Designing a minibinder against a group II intron maturase domain

A tryptophan set among lysines and arginines is the most distinctive residue of this site on the target, a group II intron maturase-specific domain protein. The binder is a helical miniprotein of 78 residues.

Target sequence: MKARPHQKSKAKCRQRLKAITSRSRGRSLEAYRKELKAFVCGWVNYFAESSMAIFVRSTDEWLRRRIRQIYWKQWKKVRTKFAALRKLGLDDKVAWEWANTRKSYWHTANSWILSTSLTNGRLRELGWTCLGDVYK

Starting binder: QELTEEEFDRLMHAKDSADDFLEDLEEAREEYYGEDDDEQDDEDFAEALEEYKEKGDTDNYNYLLGVYKEFKKKRKER

The predicted pose of the binder on its target:
């Protein structure tokens, strides 16, 4: 019989991460980062003896997409999105085209535009703590 | 039959990804359109499904396809 407590704990982790990164709450980026860090540090340390490398990697990929969605929503206006993309290194034409997109946040967050501008390294520099930053 | 740990993790990931898609579909409606747009919703689903198919992400593809079928069923009940 497989150990069921780990599956339930993983599901609760995902549920909590989803709640913390919910975009309907209107939170500041700093508030998101602080709450996420507190939860991630606590959860990973509590379950540190478990072998969870696959779960950590897949959850972080999903979580980072949610973080990119937060940025996209908080930029809101076309000019703000344009300015943010330019600061992240995109040229004028590409930044303008994406700032005016009518595609959903899901599509934009999964696109090369945000994954190559808000990279995993950039998110760490901005102060975001994901599971893999603590799990070792 | 019980799911293996890996099957459970994959299904959980697929469900969470589909939930994210649905959340974003609703927010795009509010941000860009202001009301329901069944044609736009269908295009968004098709685009996501095609992306998963092209990447070979069978778990996400199959899950989202089931979600889409339920989404259309609820649309008919309106």
């Amino acid at each position: 019989m497989k150990a069921r407590p780990h599956q339930k704990s993983k599901a609760k982790c995902r549920q909590r991460l989803k709640a913390i990164t919910s975009r309907s709450r209107g939170r500041s980026l700093e508030a998101y980062r602080k709450e996420l860090k507190a939860f991630v540090c606590g959860w990973v340390n509590y379950f540190a003896e478990s072998s969870m490398a696959i779960f950590v990697r897949s959850t972080d990929e999903w979580l980072r997409r949610r973080i990119r969605q937060i940025y996209w929503k908080q930029w809101k206006k076309v000019r703000t999105k344009f300015a943010a993309l330019r600061k992240l290194g995109l040229d004028d034409k590409v930044a303008w085209e994406w700032a005016n997109t009518r595609k959903s946040y899901w599509h934009t967050a999964n696109s090369w535009i945000l994954s190559t501008s808000l990279t995993n390294g950039r998110l760490r520099e901005l102060g975001w703590t994901c599971l893999g930053d603590v799990y070792k | 039959q019980e799911l293996t740990e890996e099957e459970f993790d994959r299904l959980m990931h697929a469900k969470d990804s589909a939930d994210d898609f649905l959340e974003d579909l609703e927010e795009a409606r509010e941000e860009y359109y202001g009301e329901d747009d069944d044609e736009q919703d269908d295009e968004d689903f098709a685009e996501a499904l095609e992306e998963y198919k092209e990447k070979g992400d069978t778990d996400n593809y199959n899950y989202l396809l089931g979600v889409y079928k339920e989404f259309k069923k609820k649309r008919k009940e309106r």

That tryptophan is target Trp106, and the binder's first helix makes the starting contacts. All structures and outcomes here come from computation, not from measurement. Each candidate is built on and compared with the reference, the best design so far, and its replacements carry forward only if it becomes the new reference. Replaced residues always belong to the binder.

1. Problem: Phe8 rests on target Gln7, Asp20 contacts target Trp62 and Arg66, and Glu23 pairs with target Arg23 and Arg66. What does Phe8Gln/Asp20Glu/Glu23Lys do? Solution: Predicted binding is far weaker, and no reliable pose emerges. Lysine facing arginines suggests repulsion, but no replacement can be blamed individually.

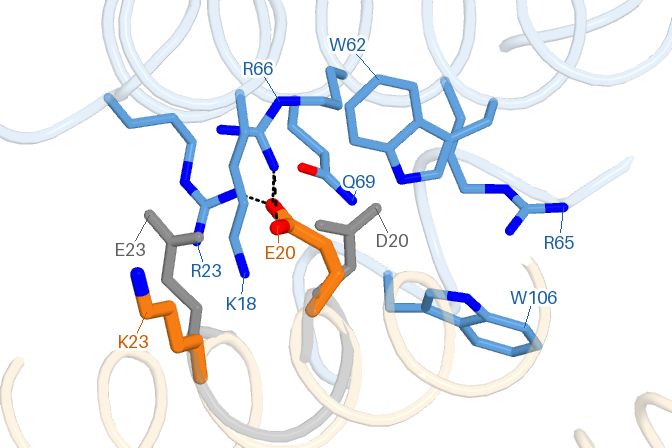
Asp20Glu/Glu23Lys near target Arg23, Trp62 and Arg66, with old side chains gray, new ones orange and target residues blue. In every panel, a dashed line is a polar contact in that particular model; the description keeps to bonds found in a majority of the models.

2. Problem: Ala28 has no lasting contact with the target. How does Ala28Leu fare? Solution: Predicted binding is about the same, and the reference stands. Leucine reaches target Ser104, but losses elsewhere, including the salt bridge from binder Glu23 to target Arg23, may offset this.

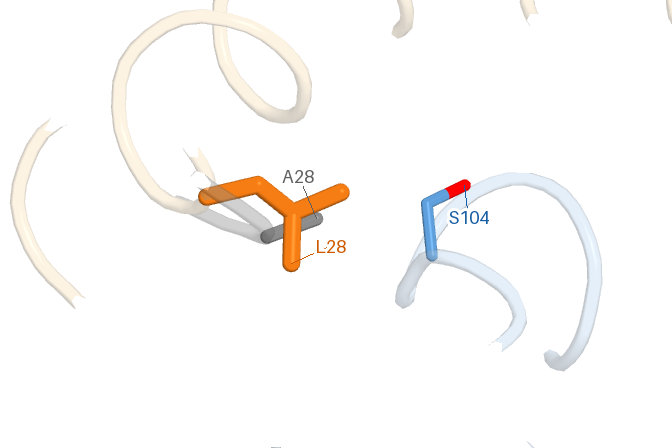
Ala28Leu beside target Ser104.

3. Problem: Phe8 lies against target Gln7. What follows from Phe8Arg? Solution: It is predicted to impair binding. Arginine only grazes Gln7, the pose shifts, and binder Asp16 loses its salt bridge to target Lys18. A positive charge probably suits this basic surface poorly.

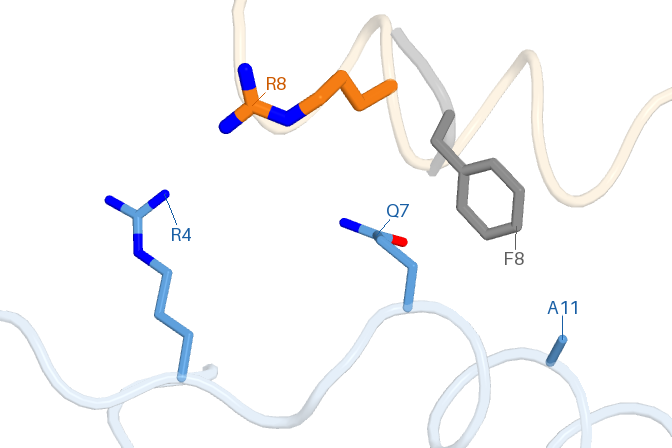
Phe8Arg with target Arg4, Gln7 and Ala11.

4. Problem: Tyr32 hydrogen-bonds to target Lys81 and leans on target Arg102. What does Tyr32Ser change? Solution: Predicted binding hardly moves, so the reference stays. Serine has no consistent partner, while binder Glu47 now meets target Lys103. The ring appears dispensable here.

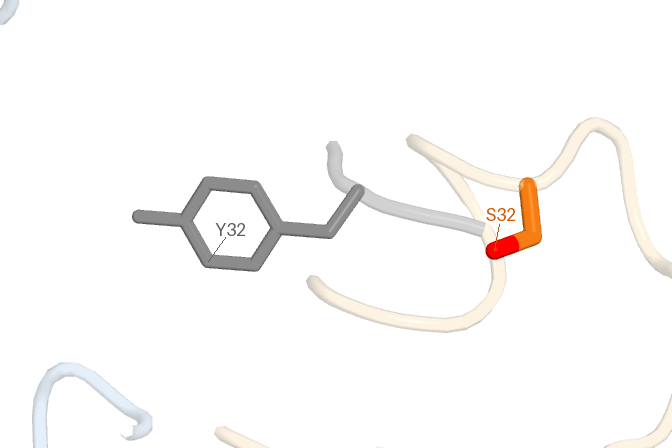
Tyr32Ser, with the old binder laid onto the new pose and no target residue near enough to draw.

5. Problem: Glu5 pairs with target Lys10, Phe8 touches target Gln7, and Glu51, on the second helix, has no regular partner. How does Glu5Lys/Phe8Trp/Glu51Gln compare? Solution: The candidate is predicted to bind worse. Lys5 and Trp8 both rest on target Gln7 and Gln51 reaches target Trp106, while binder Met12 loses much of its packing. Reversing the charge beside target Lys10 is a plausible cause, though the effects cannot be separated.

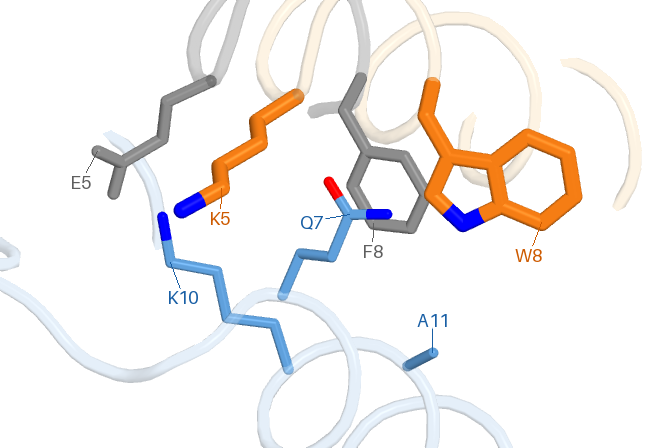
Glu5Lys/Phe8Trp with target Gln7, Lys10 and Ala11.

6. Problem: Asp9 forms a salt bridge with target Lys10, Asp16 with target Arg14 and Lys18, and Glu27 with target Arg23 and Lys73. What does Asp9Gln/Asp16Tyr/Glu27Arg do? Solution: It is predicted to destabilize the complex greatly, leaving no trustworthy pose. Together, the replacements probably erode the charge match along the helix.

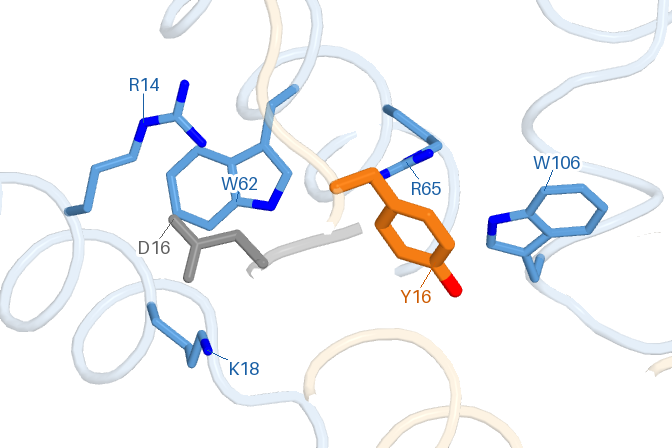
Asp16Tyr, laid onto the earlier design's pose, near target Arg14, Lys18 and Trp62.

7. Problem: Asp24 pairs with target Arg23, hydrogen-bonds to target Gln69 and touches target Trp106. What comes of Asp24Ser? Solution: Predicted binding is stronger, and this becomes the reference. Serine stays against the ring and hydrogen-bonds to the backbone of target Tyr105 and Trp106. Binder Asp20 also reaches Trp106, and binder Glu31 pairs with target Lys81. A small hydroxyl seems to fit this stretch of backbone better than a carboxylate.

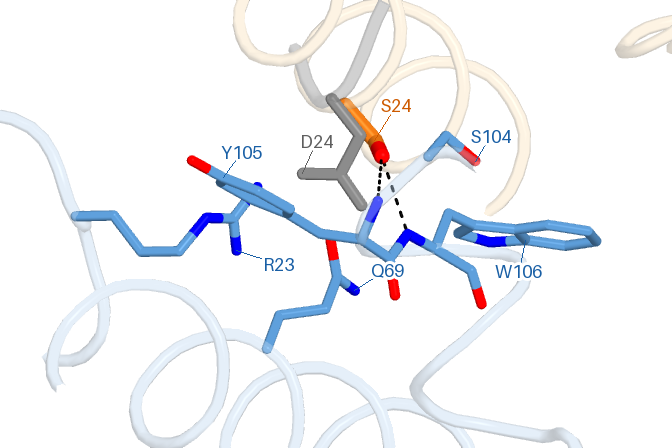
Asp24Ser with target Arg23, Gln69, Tyr105 and Trp106.

8. Problem: Asp9 pairs with target Lys10. Does Asp9Glu make a difference? Solution: Predicted binding is essentially unchanged, and the reference remains. Glutamate keeps the salt bridge and adds packing against target Lys10 and Phe55, so either acid apparently serves.

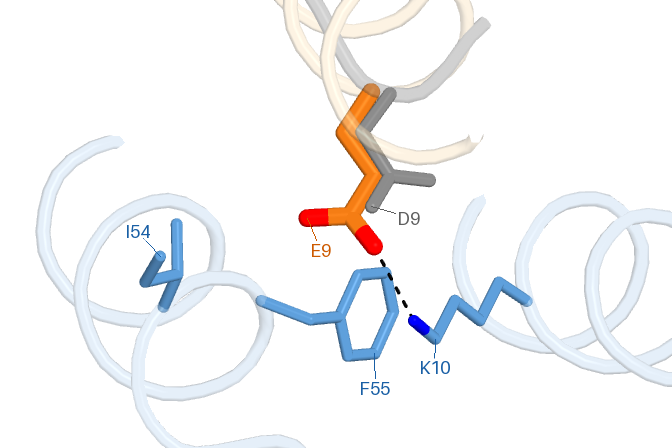
Asp9Glu with target Lys10, Ile54 and Phe55.

9. Problem: Phe8 touches target Gln7, Met12 nestles among target Lys10, Ala11, Arg14 and Phe55, and Tyr33 lies on target Arg102 and bonds to its backbone. How does Phe8Ser/Met12Gln/Tyr33Glu fare? Solution: The candidate is predicted to bind more weakly. Ser8 and Glu33 lose regular contact, and Gln12 only brushes target Arg14. Lost nonpolar packing is a likely reason, though each position's share is unknown.

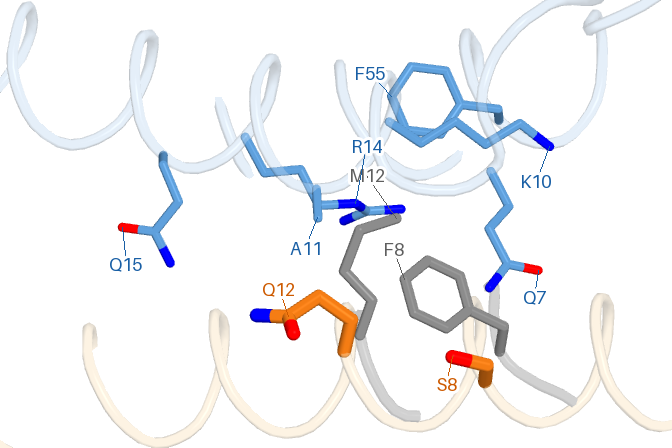
Phe8Ser/Met12Gln with target Gln7, Lys10, Arg14 and Phe55.

10. Problem: Phe8 sits against target Gln7. What does Phe8Val do? Solution: Predicted binding is similar, and the reference is retained. Valine makes no lasting contact, and binder Asp9 and Met12 lose contacts with target Lys10. The aromatic ring evidently contributes little.

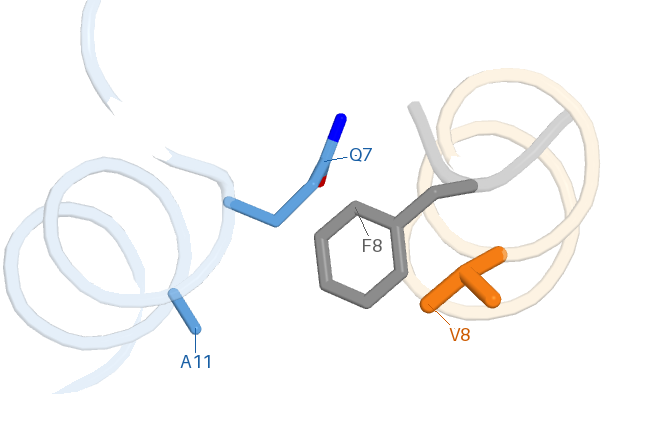
Phe8Val with target Gln7 and Ala11.

11. Problem: Ser17 lightly touches target Trp62 and Trp106. What follows from Ser17Val? Solution: It is predicted to impair binding. Valine presses against Trp62, while binder Asp9 switches from target Lys10 to Arg14 and binder Met12 loses packing. Similar losses are tolerated with Phe8Val, so they do not explain the result. The branched side chain may crowd the tryptophans.

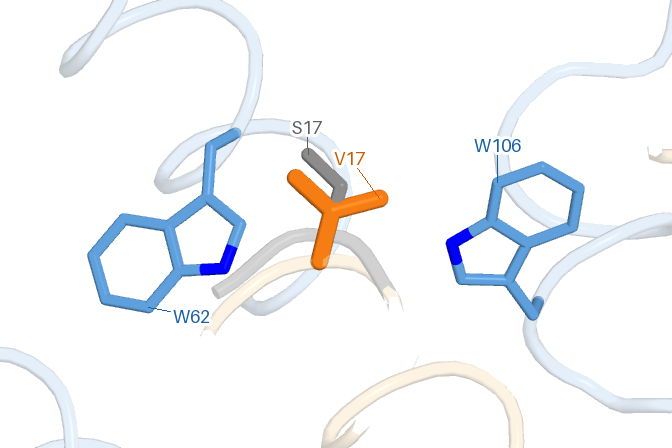
Ser17Val with target Trp62 and Trp106.

12. Problem: Ala48, on the second helix, rests against target Trp106. How does Ala48Gly compare? Solution: It is predicted to stabilize the complex and joins Asp24Ser in the reference. Glycine scarcely meets the ring, and binder Tyr32 gains a hydrogen bond to the backbone of target Lys103. Glycine usually costs helix stability, but removing the methyl group may give the tryptophan useful room.

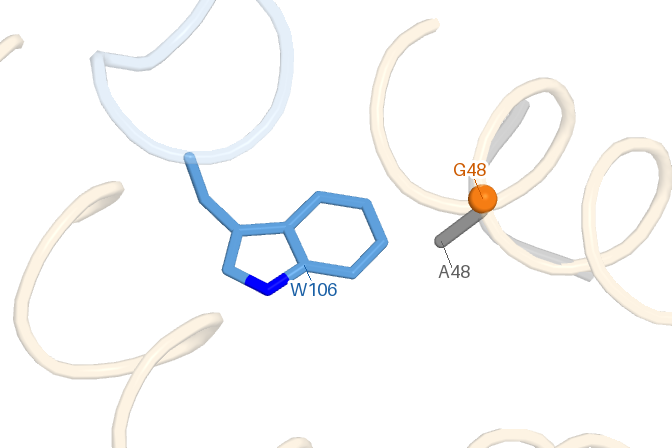
Ala48Gly beside target Trp106.

13. Problem: Glu51 now pairs with target Arg65 and hydrogen-bonds to target Asn110. What does Glu51Gln do alone? Solution: Predicted binding is weaker. Glutamine keeps the bond to Asn110 and reaches target Trp106 and His107, but the salt bridge disappears and binder Asp20 changes partners. The charge probably matters more than the added contacts.

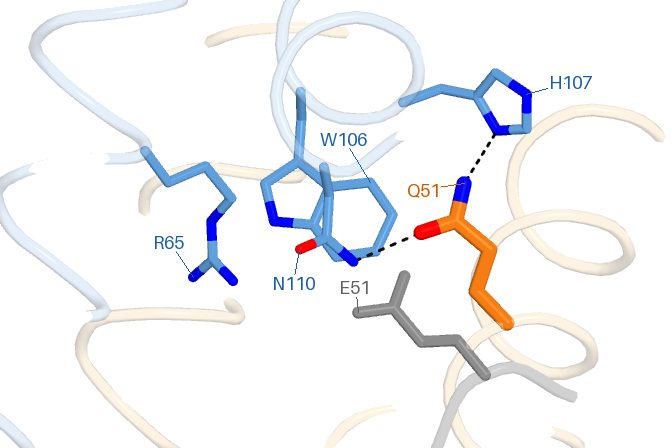
Glu51Gln with target Arg65, Trp106, His107 and Asn110.

14. Problem: Asp19 pairs with target Lys18. What comes of Asp19Glu? Solution: The candidate is predicted to bind about equally well and is not adopted. The salt bridge persists, presumably because the flexible lysine accommodates either length.

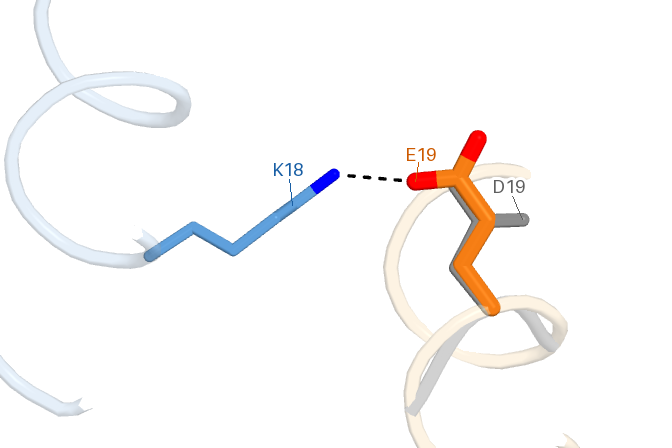
Asp19Glu beside target Lys18.

15. Problem: Met12 contacts target Lys10, Ala11, Arg14 and Phe55, His13 contacts target Arg14, Ser58 and Trp62, and Asp44, on the second helix, bonds to the backbone of target Ser104. How does Met12Leu/His13Asn/Asp44Gln fare? Solution: The candidate is predicted to bind more tightly and becomes the reference. Leu12 keeps the packing except against target Phe55, Asn13 retains a hydrogen bond to target Arg14, and Gln44 bonds to both backbone and side chain of target Ser104. Binder Glu6 also reaches target Ile54. Extra hydrogen bonding with largely preserved packing may help, but no single replacement earns the credit.

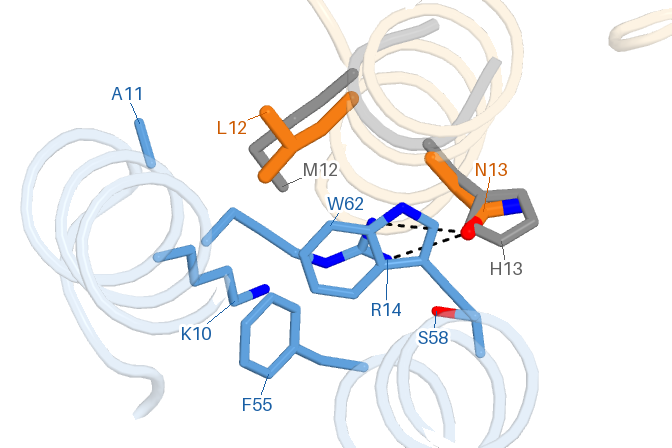
Met12Leu/His13Asn with target Lys10, Arg14, Phe55 and Trp62.

16. Problem: Asp16 pairs with target Arg14 and Lys18 and lies against target Trp62. What does Asp16Asn change? Solution: Predicted binding stays level, and the reference stands. Asparagine gives up the salt bridges but keeps the packing and hydrogen-bonds to Arg14, which apparently suffices.

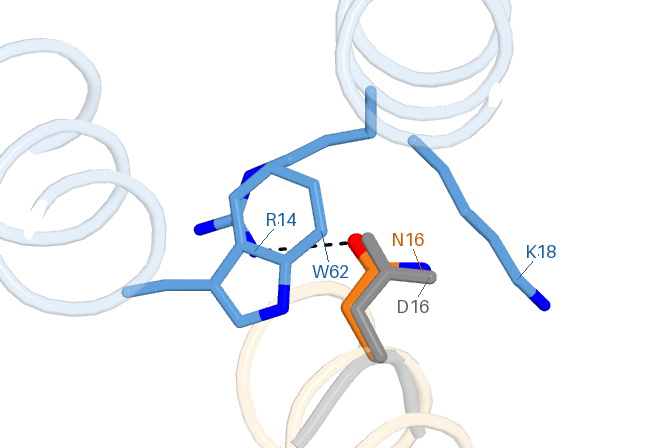
Asp16Asn with target Arg14, Lys18 and Trp62.

17. Problem: Phe8 now touches target Gln7 and Lys10. How does Phe8Leu compare? Solution: Little changes in predicted binding, and phenylalanine stays. Leucine still meets Gln7, consistent with a position that accepts several nonpolar shapes.

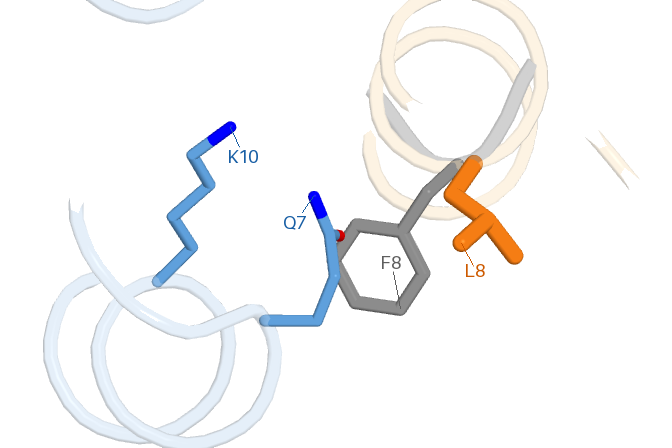
Phe8Leu with target Gln7 and Lys10.

The best design overall is candidate 15, carrying Met12Leu/His13Asn/Asp24Ser/Asp44Gln/Ala48Gly. It is predicted to bind far better than the starting binder, with a confidently modelled interface.

Final binder: QELTEEEFDRLLNAKDSADDFLESLEEAREEYYGEDDDEQDDEQFAEGLEEYKEKGDTDNYNYLLGVYKEFKKKRKER

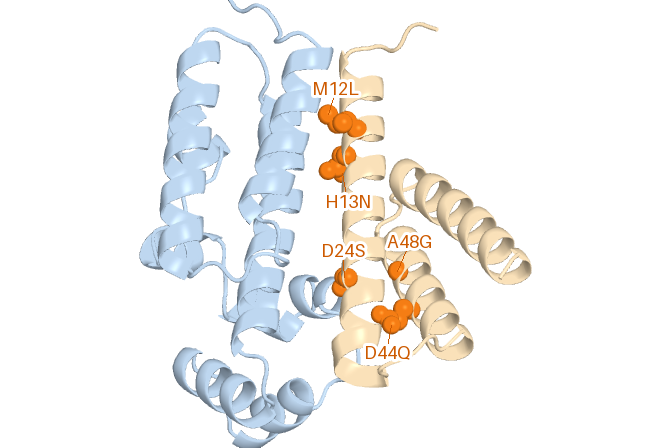
The final complex, with the target pale blue, the binder pale orange and side chains that differ from the start as orange spheres.

The predictions favor an acidic binder that leaves room around target Trp106. Binder Asp20, Phe21 and Tyr52 lie against that ring, and small residues are preferred nearby: Ser17, Gly48 and Ser24, which bonds to the target backbone. Binder Glu5, Asp9, Asp19, Asp20, Glu23, Glu27 and Glu31 meet the target's lysines and arginines, and the clearest single case for an acid is binder Glu51, opposite target Arg65. Nonpolar Leu12 and hydrogen-bonding Asn13 and Gln44 are favored in the binder as a set.

The models allow latitude elsewhere in the binder: either acid at 9 and 19, aspartate or asparagine at 16, and phenylalanine, leucine or valine at 8. They disfavor arginine at 8, valine at 17 and glutamine at 51, along with combinations that turn interface acids into bases or strip away nonpolar packing.